# Reading an antibody interface on ribosomal protein uL18

A lysine sits near the end of the last helix of large ribosomal subunit protein uL18 from Chlamydiia, offering a positive charge, a long hydrocarbon stem and a polar backbone. What should an antibody Fv place against it and its neighbours? Every structure and outcome here comes from computational prediction, and none from an experiment.

Target: MLTKRKNLHTKKAMRAKRVRKHIRGTSEKPRLCVVKTNKHIGVQIIDDDKGNTIAATSTLAKEFRTTEFNRKSKAAAQQLGTAIAEKAKEKGIEKIVFDRGASKYHGVLAALADAARKAGLKF

Starting Fv: VH: QVQLVQSGAEVKKPGSSVKVSCKASGYTFTSYGISWVRQAPGQGLEYLGYIIIDLGRTNYNDKFKGRVTITADKSTSTAYMELSSLRSEDTAVYYCARDYGYDSDDDFDVWGQGTMVTVSS VL: DVVMTQSPLSLPVTLGQPASISCRSSQSLLAYSGDNELYWFQQRPGQSPRRLIYKASNRDSGVPDRFSGSGSGTDFTLKISRVEAEDVGVYYCMQGFRFPLTFGQGTKLEIK

A model of the two together, with the target as the first chain:
């Protein structure tokens, strides 16, 4: 009973695990995964068949670290979405499966996804 | 007042290149991108591609891949579109427009006046 | 590419009467944000395009309130409640949803 805060944290982690279990990328249509912390956003494109990362960027990456996009924000999410779409295109990737984890499409996640699509990723 | 002012009309021969400028004023140039659109005489609008100014990121419509290059000079607040290997069907008015701002409600809210490029032998 | 289809392509209208322009997309334009990424532009003779409506239904500042946009998903409409002489020109819809951005063919509005 004294573990309600721990139980809510555990339930979110278990839901994210269930979502990842059902969402799988391939070499032809890899998985785009977004990670959020309190201060930062990361995005990567993963080939689940080979178990490797095809492309990645974040608010901590060199290209953003010294800019106004160096922290979690809607604007930074839009820039990350555009950047990951370009990196995907450089690797010949047009189509992806978007993995939102347990998160709903809201705020930062929506901004990143919408920018990536406007920039050329299909999903 | 937000304004995009383009370079003057050009007449070119087939096989040559053209570089159109788009000078921005009245706003923070690096907070937006610039998209390029063209319109052949009596025809509709056709999208060429964009540049995101702050990060120098570009994307081009595949119809023009290999022939179009979009650049910007932050120090002069000017974007450029260069089209190479010109053909007669590239005769059009070329427009720049403000796009990809931090607030997407601003997308395509301001257009340049257009630059007529005529390609004739 | 997302195909944008306007109808009619030619729209003769009597002054003071309403006008309606349809725009259909080959794909839904409903973004994850909840916005429909559909834009309307007016191009008067000899001028560059001017944005009238953004995100399907939001009128730009300085655009008369006789202009309105509506629709969602794949079907969109621009309405002019009472056409005035200054409304002559070509009207374009554009999708901002997916690269490359694409325009409708245009609707030429004329006073008959």
């Amino acid at each position: 009973m004294l573990t309600k805060r721990k139980n809510l944290h555990t339930k979110k982690a278990m839901r994210a695990k269930r979502v990842r279990k059902h969402i799988r990328g391939t070499s032809e249509k890899p998985r785009l995964c977004v990670v959020k912390t309190n201060k930062h956003i990361g995005v990567q494109i993963i080939d689940d068949d080979k178990g490797n990362t095809i492309a990645a960027t974040s608010t901590l990456a060199k290209e953003f670290r010294t800019t106004e996009f160096n922290r979690k924000s809607k604007a930074a999410a839009q820039q990350l979405g555009t950047a990951i779409a370009e990196k995907a295109k450089e690797k010949g990737i047009e189509k992806i499966v978007f993995d939102r984890g347990a998160s709903k499409y809201h705020g930062v996640l929506a901004a990143l996804a919408d920018a990536a699509r406007k920039a050329g990723l299909k999903f | 007042q937000v304004q995009l002012v383009q370079s003057g009309a050009e007449v070119k021969k087939p096989g040559s290149s053209v570089k159109v400028s788009c000078k921005a004023s009245g706003y923070t140039f690096t907070s937006y991108g610039i998209s390029w659109v063209r319109q052949a005489p009596g025809q509709g609008l056709e999208y060429l591609g964009y540049i995101i100014i702050d990060l120098g990121r570009t994307n081009y419509n595949d119809k023009f891949k290999g022939r179009v290059t979009i650049t910007a000079d932050k120090s002069t607040s000017t974007a450029y579109m260069e089209l190479s290997s010109l053909r007669s069907e590239d005769t059009a008015v070329y427009y720049c427009a403000r796009d990809y701002g931090y607030d997407s409600d601003d997308d395509f809210d301001v257009w340049g006046q257009g630059t007529m490029v005529t390609v004739s032998s | 590419d997302v195909v944008m289809t306007q109808s009619p392509l030619s729209l003769p209208v009597t002054l003071g009467q309403p006008a309606s322009i349809s725009c259909r997309s080959s794909q839904s334009l409903l973004a994850y944000s909840g916005d429909n990424e559909l834009y309307w532009f007016q191009q008067r003779p000899g001028q560059s395009p001017r944005r009238l409506i953004y995100k399907a239904s939001n009128r730009d500042s300085g655009v008369p309130d006789r202009f309105s946009g509506s629709g969602s998903g794949t079907d969109f409409t621009l309405k002019i409640s009472r056409v005035e002489a200054e409304d002559v020109g070509v009207y374009y819809c554009m999708q901002g949803f997916r690269f490359p951005l694409t325009f409708g063919q245009g609707t030429k509005l004329e006073i008959k």

Binder residues carry HC (heavy chain) or LC (light chain), and unprefixed residues belong to the target. Numbering is sequential along each chain. Each candidate is made from, and compared with, the best design so far, called the reference.

## The CDR-H2, CDR-H3 and CDR-L3 loops

What does HC L55I + LC R98V do to the starting design?

Result: The candidate ranks lower. It reshapes a hydrophobic side chain and removes a positive charge, but neither design can be placed reliably on the target, so contacts offer no explanation.

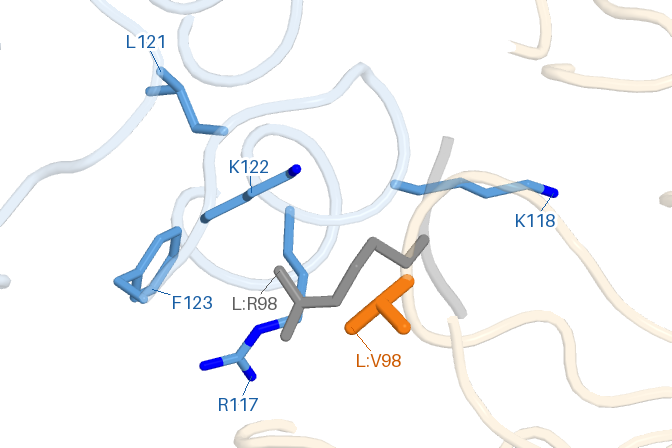
LC R98V near target R117, K118 and L121, with the old side chain gray, the new one orange and target residues blue. Dashes in these pictures mark polar contacts in a single prediction; the description keeps to bonds found in a majority of the models.

How about HC R57K+Y100S, which keeps a charge and removes a ring?

Result: The pair is predicted to be deleterious. The pose remains uncertain, and neither substitution can be blamed individually.

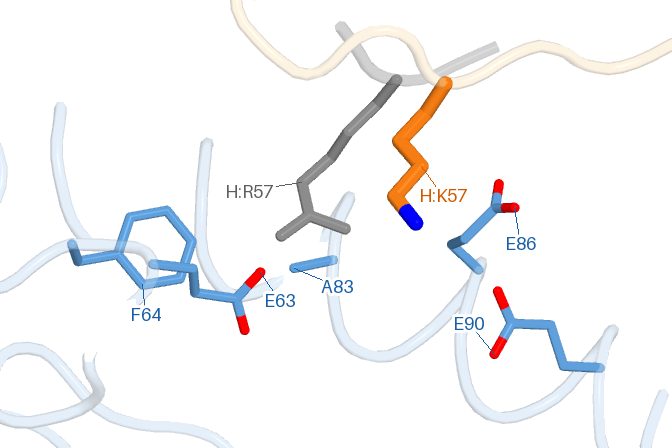
HC R57K beside target E63, E86 and E90.

Does LC F97R, trading an aromatic ring for a positive charge, change the ranking?

Result: It comes out behind in the prediction. There is again no dependable geometry to interpret, and the start remains the reference.

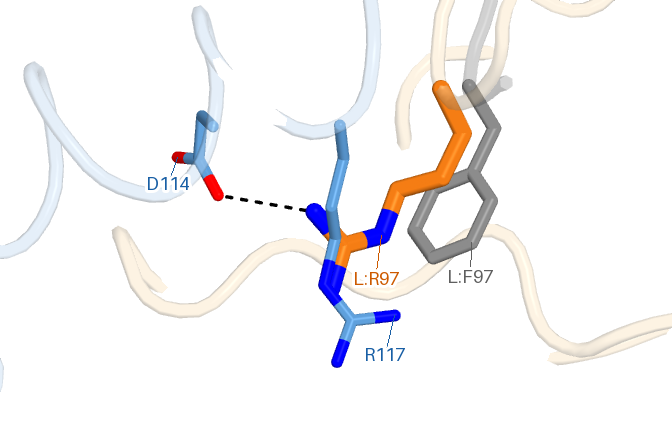
LC F97R with target D114 and R117.

What follows from adding one methylene group to CDR-H3, as in HC D107E?

Result: The candidate ranks far better and becomes the reference. The complex now has a well-defined pose, in which HC E107 just grazes K118. The longer acid may reach toward that lysine's charge or settle its own loop, though so faint a contact hardly explains so large a gain.

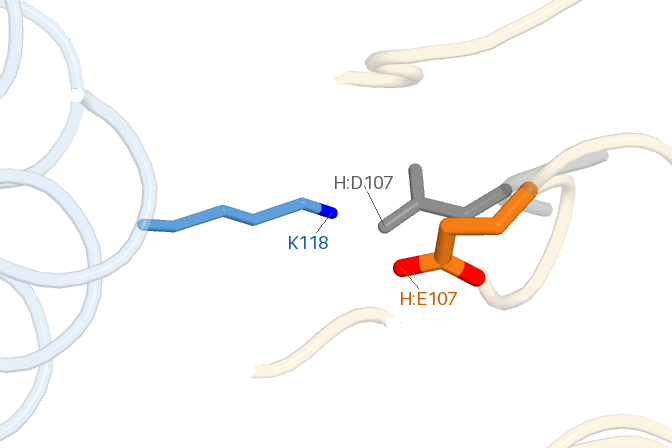
HC D107E next to target K118.

## The heavy chain around target F69 and E86

How does HC Y102V, a smaller, branched side chain in CDR-H3, fare?

Result: It ranks worse. The tyrosine rests against F69 in a target loop, whereas valine meets A75 instead, and HC L55 also loses touch with F69. Valine may be too short to reach that loop.

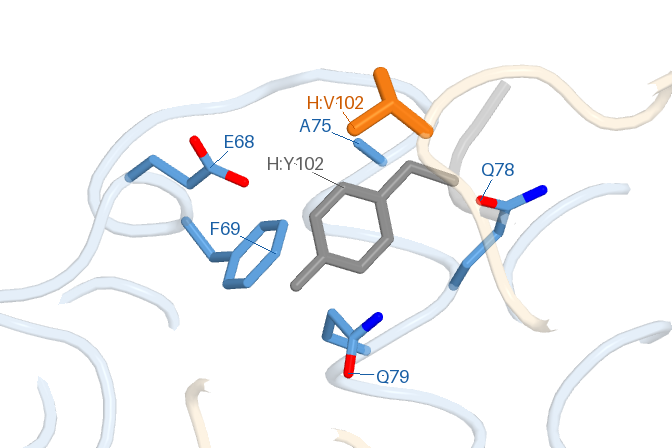
HC Y102V among target F69, A75 and Q79.

And if the same position changes together with CDR-H2, in HC D54I+Y102R?

Result: This pair is predicted to be beneficial, and both substitutions enter the reference. HC D54 sits close to the like charge of E68, while its isoleucine replacement lies against F69. HC R102 exchanges the tyrosine's F69 contact for a salt bridge with E68. Elsewhere, HC I52 meets Q79 and HC N59 loses a hydrogen bond to K89. The loop's acid and ring both seem better matched, but the credit cannot be divided.

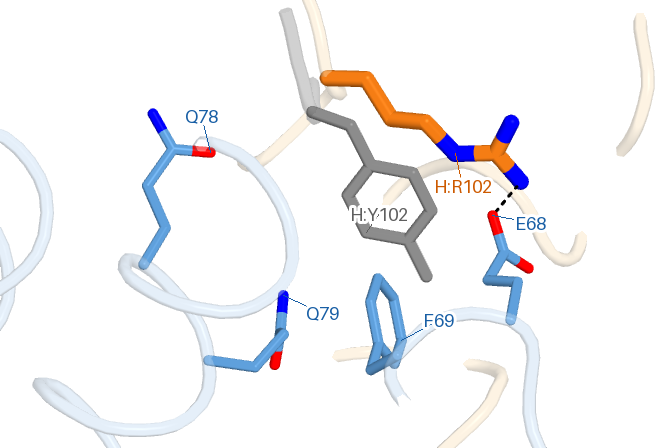
HC Y102R with target E68 and F69.

What happens when HC R57I removes a charge from CDR-H2?

Result: The substitution is predicted to be neutral, so arginine stays. Salt bridges to E63 and E86 disappear, while isoleucine still touches A83 and E86. HC I52 and HC L55 lose packing, but hydrogen bonds form from HC S31 to E68 and from HC N59 to K89, perhaps compensating.

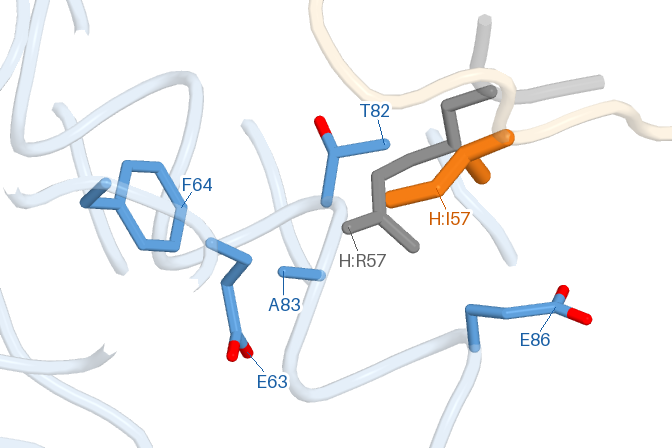
HC R57I facing target E63, A83 and E86.

## CDR-L3 at target R117 and K118

Does the hydroxyl added by LC F99Y matter?

Result: The candidate comes out ahead in the prediction and is the new reference. The backbone-to-backbone hydrogen bond with K118 persists, and the ring's contact shifts from A119 to K118. The LC G96 backbone gains a hydrogen bond to K118, and LC R98 moves its own from the backbone of L121 to that of R117. A closer fit around this helix end plausibly outweighs the losses, which include a salt bridge from HC D62 to K89.

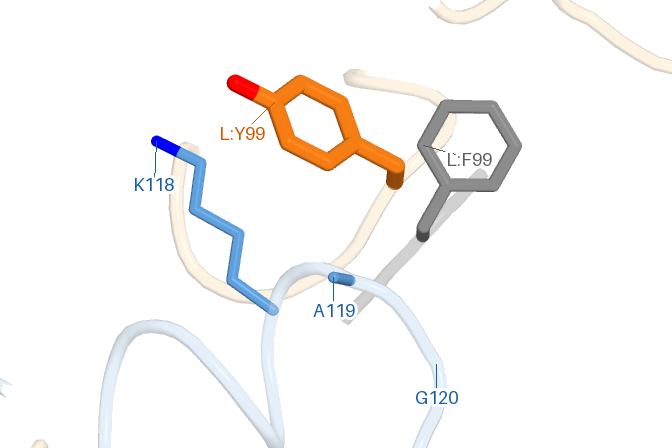
LC F99Y beside target K118, A119 and G120.

What about another tyrosine next door, LC R98Y?

Result: This one ranks lower. Tyrosine still leans on R117 and removes a close pairing of positive charges, but loses the hydrogen bond to that residue's backbone. The contacts do not settle the cause, although a bulky ring may fit poorly here.

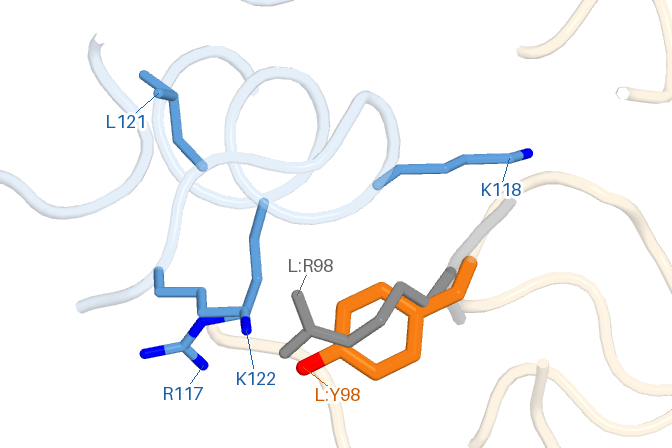
LC R98Y near target R117, K118 and L121.

Where does HC Y50W + LC Y99E land?

Result: It falls behind the reference in the prediction. Tryptophan makes fuller contact with T82, and glutamate keeps both the backbone hydrogen bond and the packing with K118, without forming a salt bridge. No lost contact explains the decline, and either substitution could be responsible.

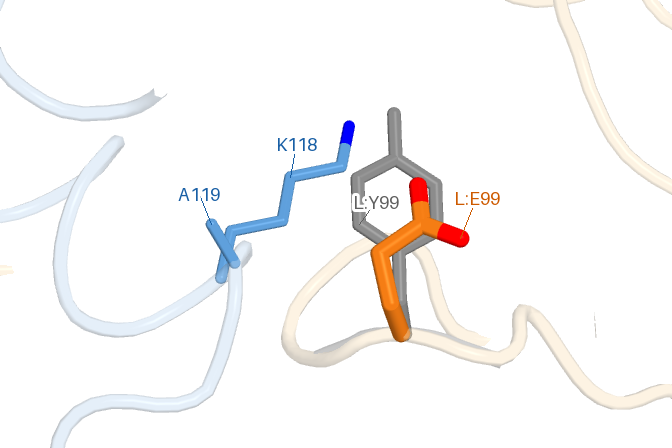
LC Y99E with target K118 and A119.

What should we expect from HC Y100R + LC Y99P?

Result: The candidate ranks far worse. Proline touches K118 and G120, but the backbone hydrogen bond to K118 vanishes, as do the bonds from LC G96 and LC R98. In exchange, HC R100 hydrogen-bonds to T82 and LC E37 forms a salt bridge with K118. Proline lacks an amide hydrogen and constrains the loop, making it the likelier cause, though it is not tested alone.

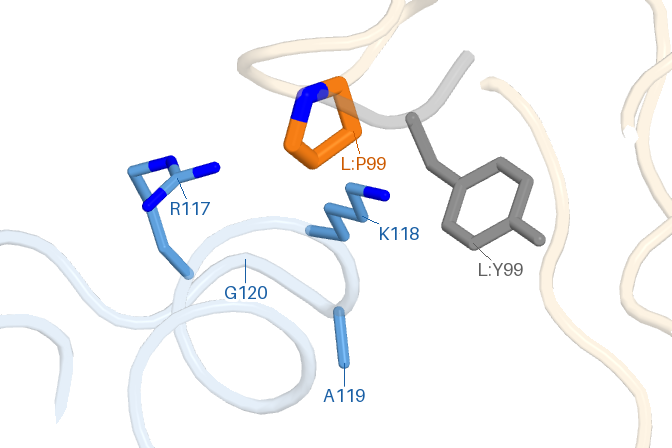
LC Y99P against target R117, K118 and G120.

## CDR-L1 at target D114

How does the design respond to LC A31D+Y32I?

Result: The pair is predicted to be deleterious. Aspartate puts a negative charge beside D114, which alanine only brushes. Isoleucine retains the tyrosine's contacts with Y105, A110, A113 and D114, but touches R117 in place of F123. Repulsion, loss of the ring or both may outweigh a new hydrogen bond from LC S33 to D114.

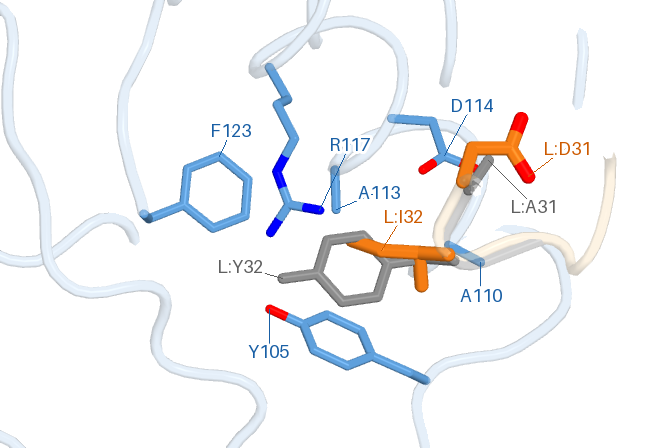
LC A31D+Y32I among target Y105, D114, R117 and F123.

## The heavy chain along target Q79 to E86

What does a larger side chain do in HC N59Y?

Result: It ranks about level, leaving the reference unchanged. Asparagine scarcely reaches E86 and tyrosine finds no lasting partner, suggesting a peripheral position. A hydrogen bond appearing between LC Y32 and R117 brings no clear gain.

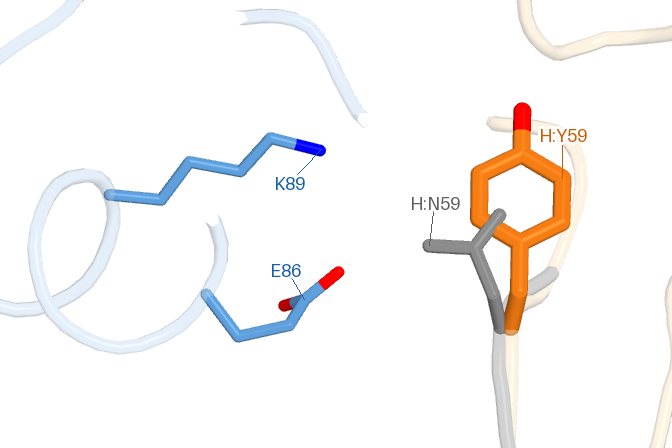
HC N59Y near target E86 and K89.

And HC Y100S, this time alone?

Result: It is predicted to be neutral and is not kept. Tyrosine only skims Q79 and serine makes no stable contact, so the ring seems dispensable in this reference.

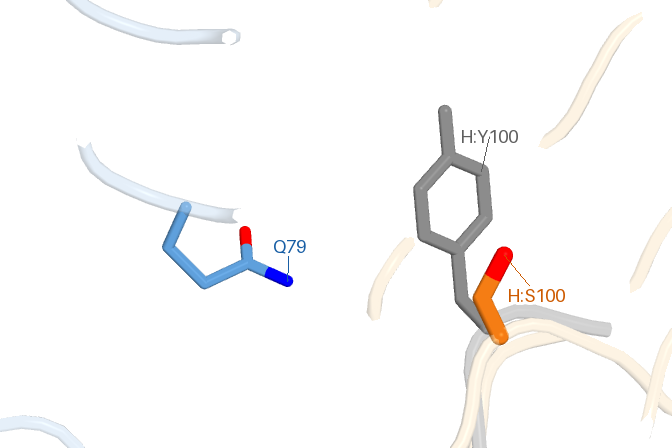
HC Y100S with target Q79.

How does valine compare with arginine in HC R57V?

Result: The two rank about equally, and arginine remains. Valine touches E86 but gives up the E63 salt bridge and Q79 hydrogen bond, while HC L55 leaves F69 and Q79. New hydrogen bonds from HC S31 to E68 and HC Y100 to T82 may balance this.

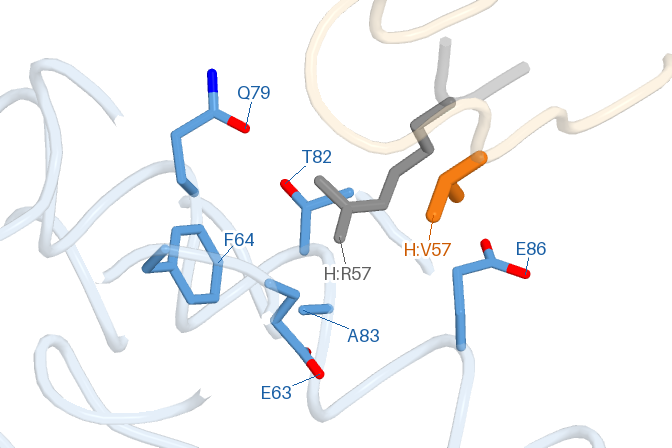
HC R57V among target E63, Q79 and E86.

## CDR-L3 side chains around target K118

What comes of placing an acid near the lysine with LC L101D?

Result: The candidate ranks worse. Aspartate forms a salt bridge with K118, which leucine hardly contacts. Stripping water from the acid, or losing leucine's support within the Fv, may cost more than the bridge returns.

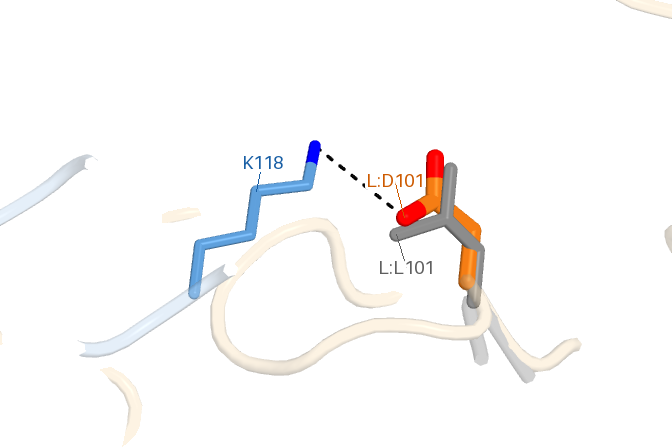
LC L101D beside target K118.

What does LC R98V do by itself?

Result: It comes out about even in the prediction and is not adopted. Valine loses both the hydrogen bond and the charge conflict with R117, and rests against K118, while LC Y32 gains a hydrogen bond to R117. The arginine's bond thus appears replaceable, which points to shape as the difficulty with tyrosine here.

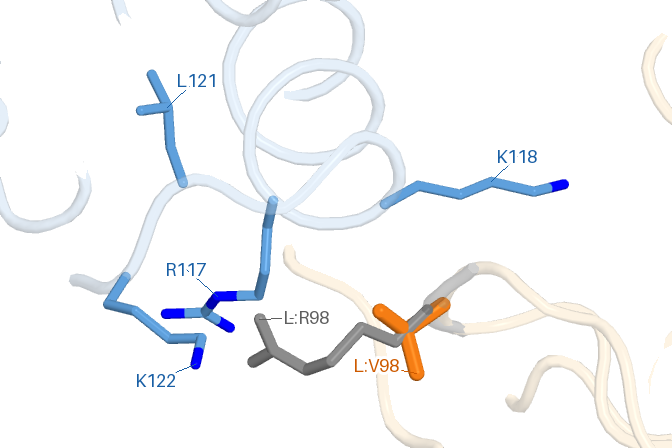
LC R98V with target R117, K118 and L121.

## The whole interface

The best design carries HC D54I+Y102R+D107E and LC F99Y. It ranks far higher than the start and has a confidently predicted interface.

Final Fv: VH: QVQLVQSGAEVKKPGSSVKVSCKASGYTFTSYGISWVRQAPGQGLEYLGYIIIILGRTNYNDKFKGRVTITADKSTSTAYMELSSLRSEDTAVYYCARDYGRDSDDEFDVWGQGTMVTVSS VL: DVVMTQSPLSLPVTLGQPASISCRSSQSLLAYSGDNELYWFQQRPGQSPRRLIYKASNRDSGVPDRFSGSGSGTDFTLKISRVEAEDVGVYYCMQGFRYPLTFGQGTKLEIK

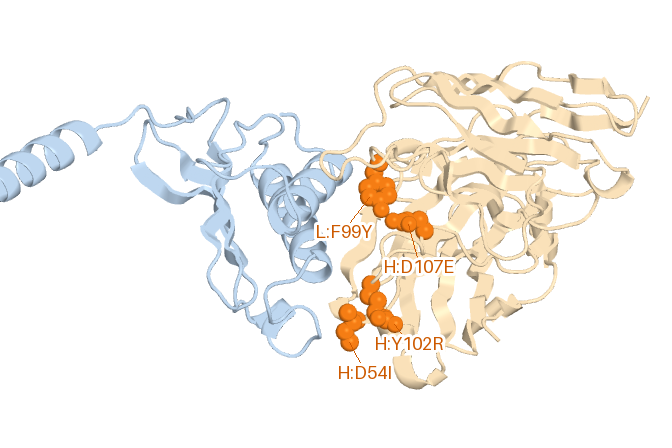
The final complex, with the target pale blue, the binder pale orange and side chains that differ from the start as orange spheres.

What does this target want? Around F69, the predictions favor hydrophobic side chains: HC I54 meets T67 and F69, and HC L55 meets F64, F69 and Q79. Isoleucine at HC 54 is favored together with arginine at HC 102, which can pair with E68. At HC 107, glutamate is strongly preferred to aspartate.

On the light chain, the favored arrangement spreads LC Y32 over the patch containing Y105, A110 and F123. LC G96, LC F97 and LC Y99 hold R117 and K118 through backbone hydrogen bonds, with tyrosine the best residue tried at LC 99. HC 57, HC 59 and HC 100 tolerate the single substitutions tried, and LC 98 accepts arginine or valine.

The predictions disfavor valine at HC 102, tyrosine at LC 98 and aspartate at LC 101, despite its salt bridge. On the less certain evidence of paired substitutions, they also argue against acids beside E68 or D114, and especially against proline at LC 99.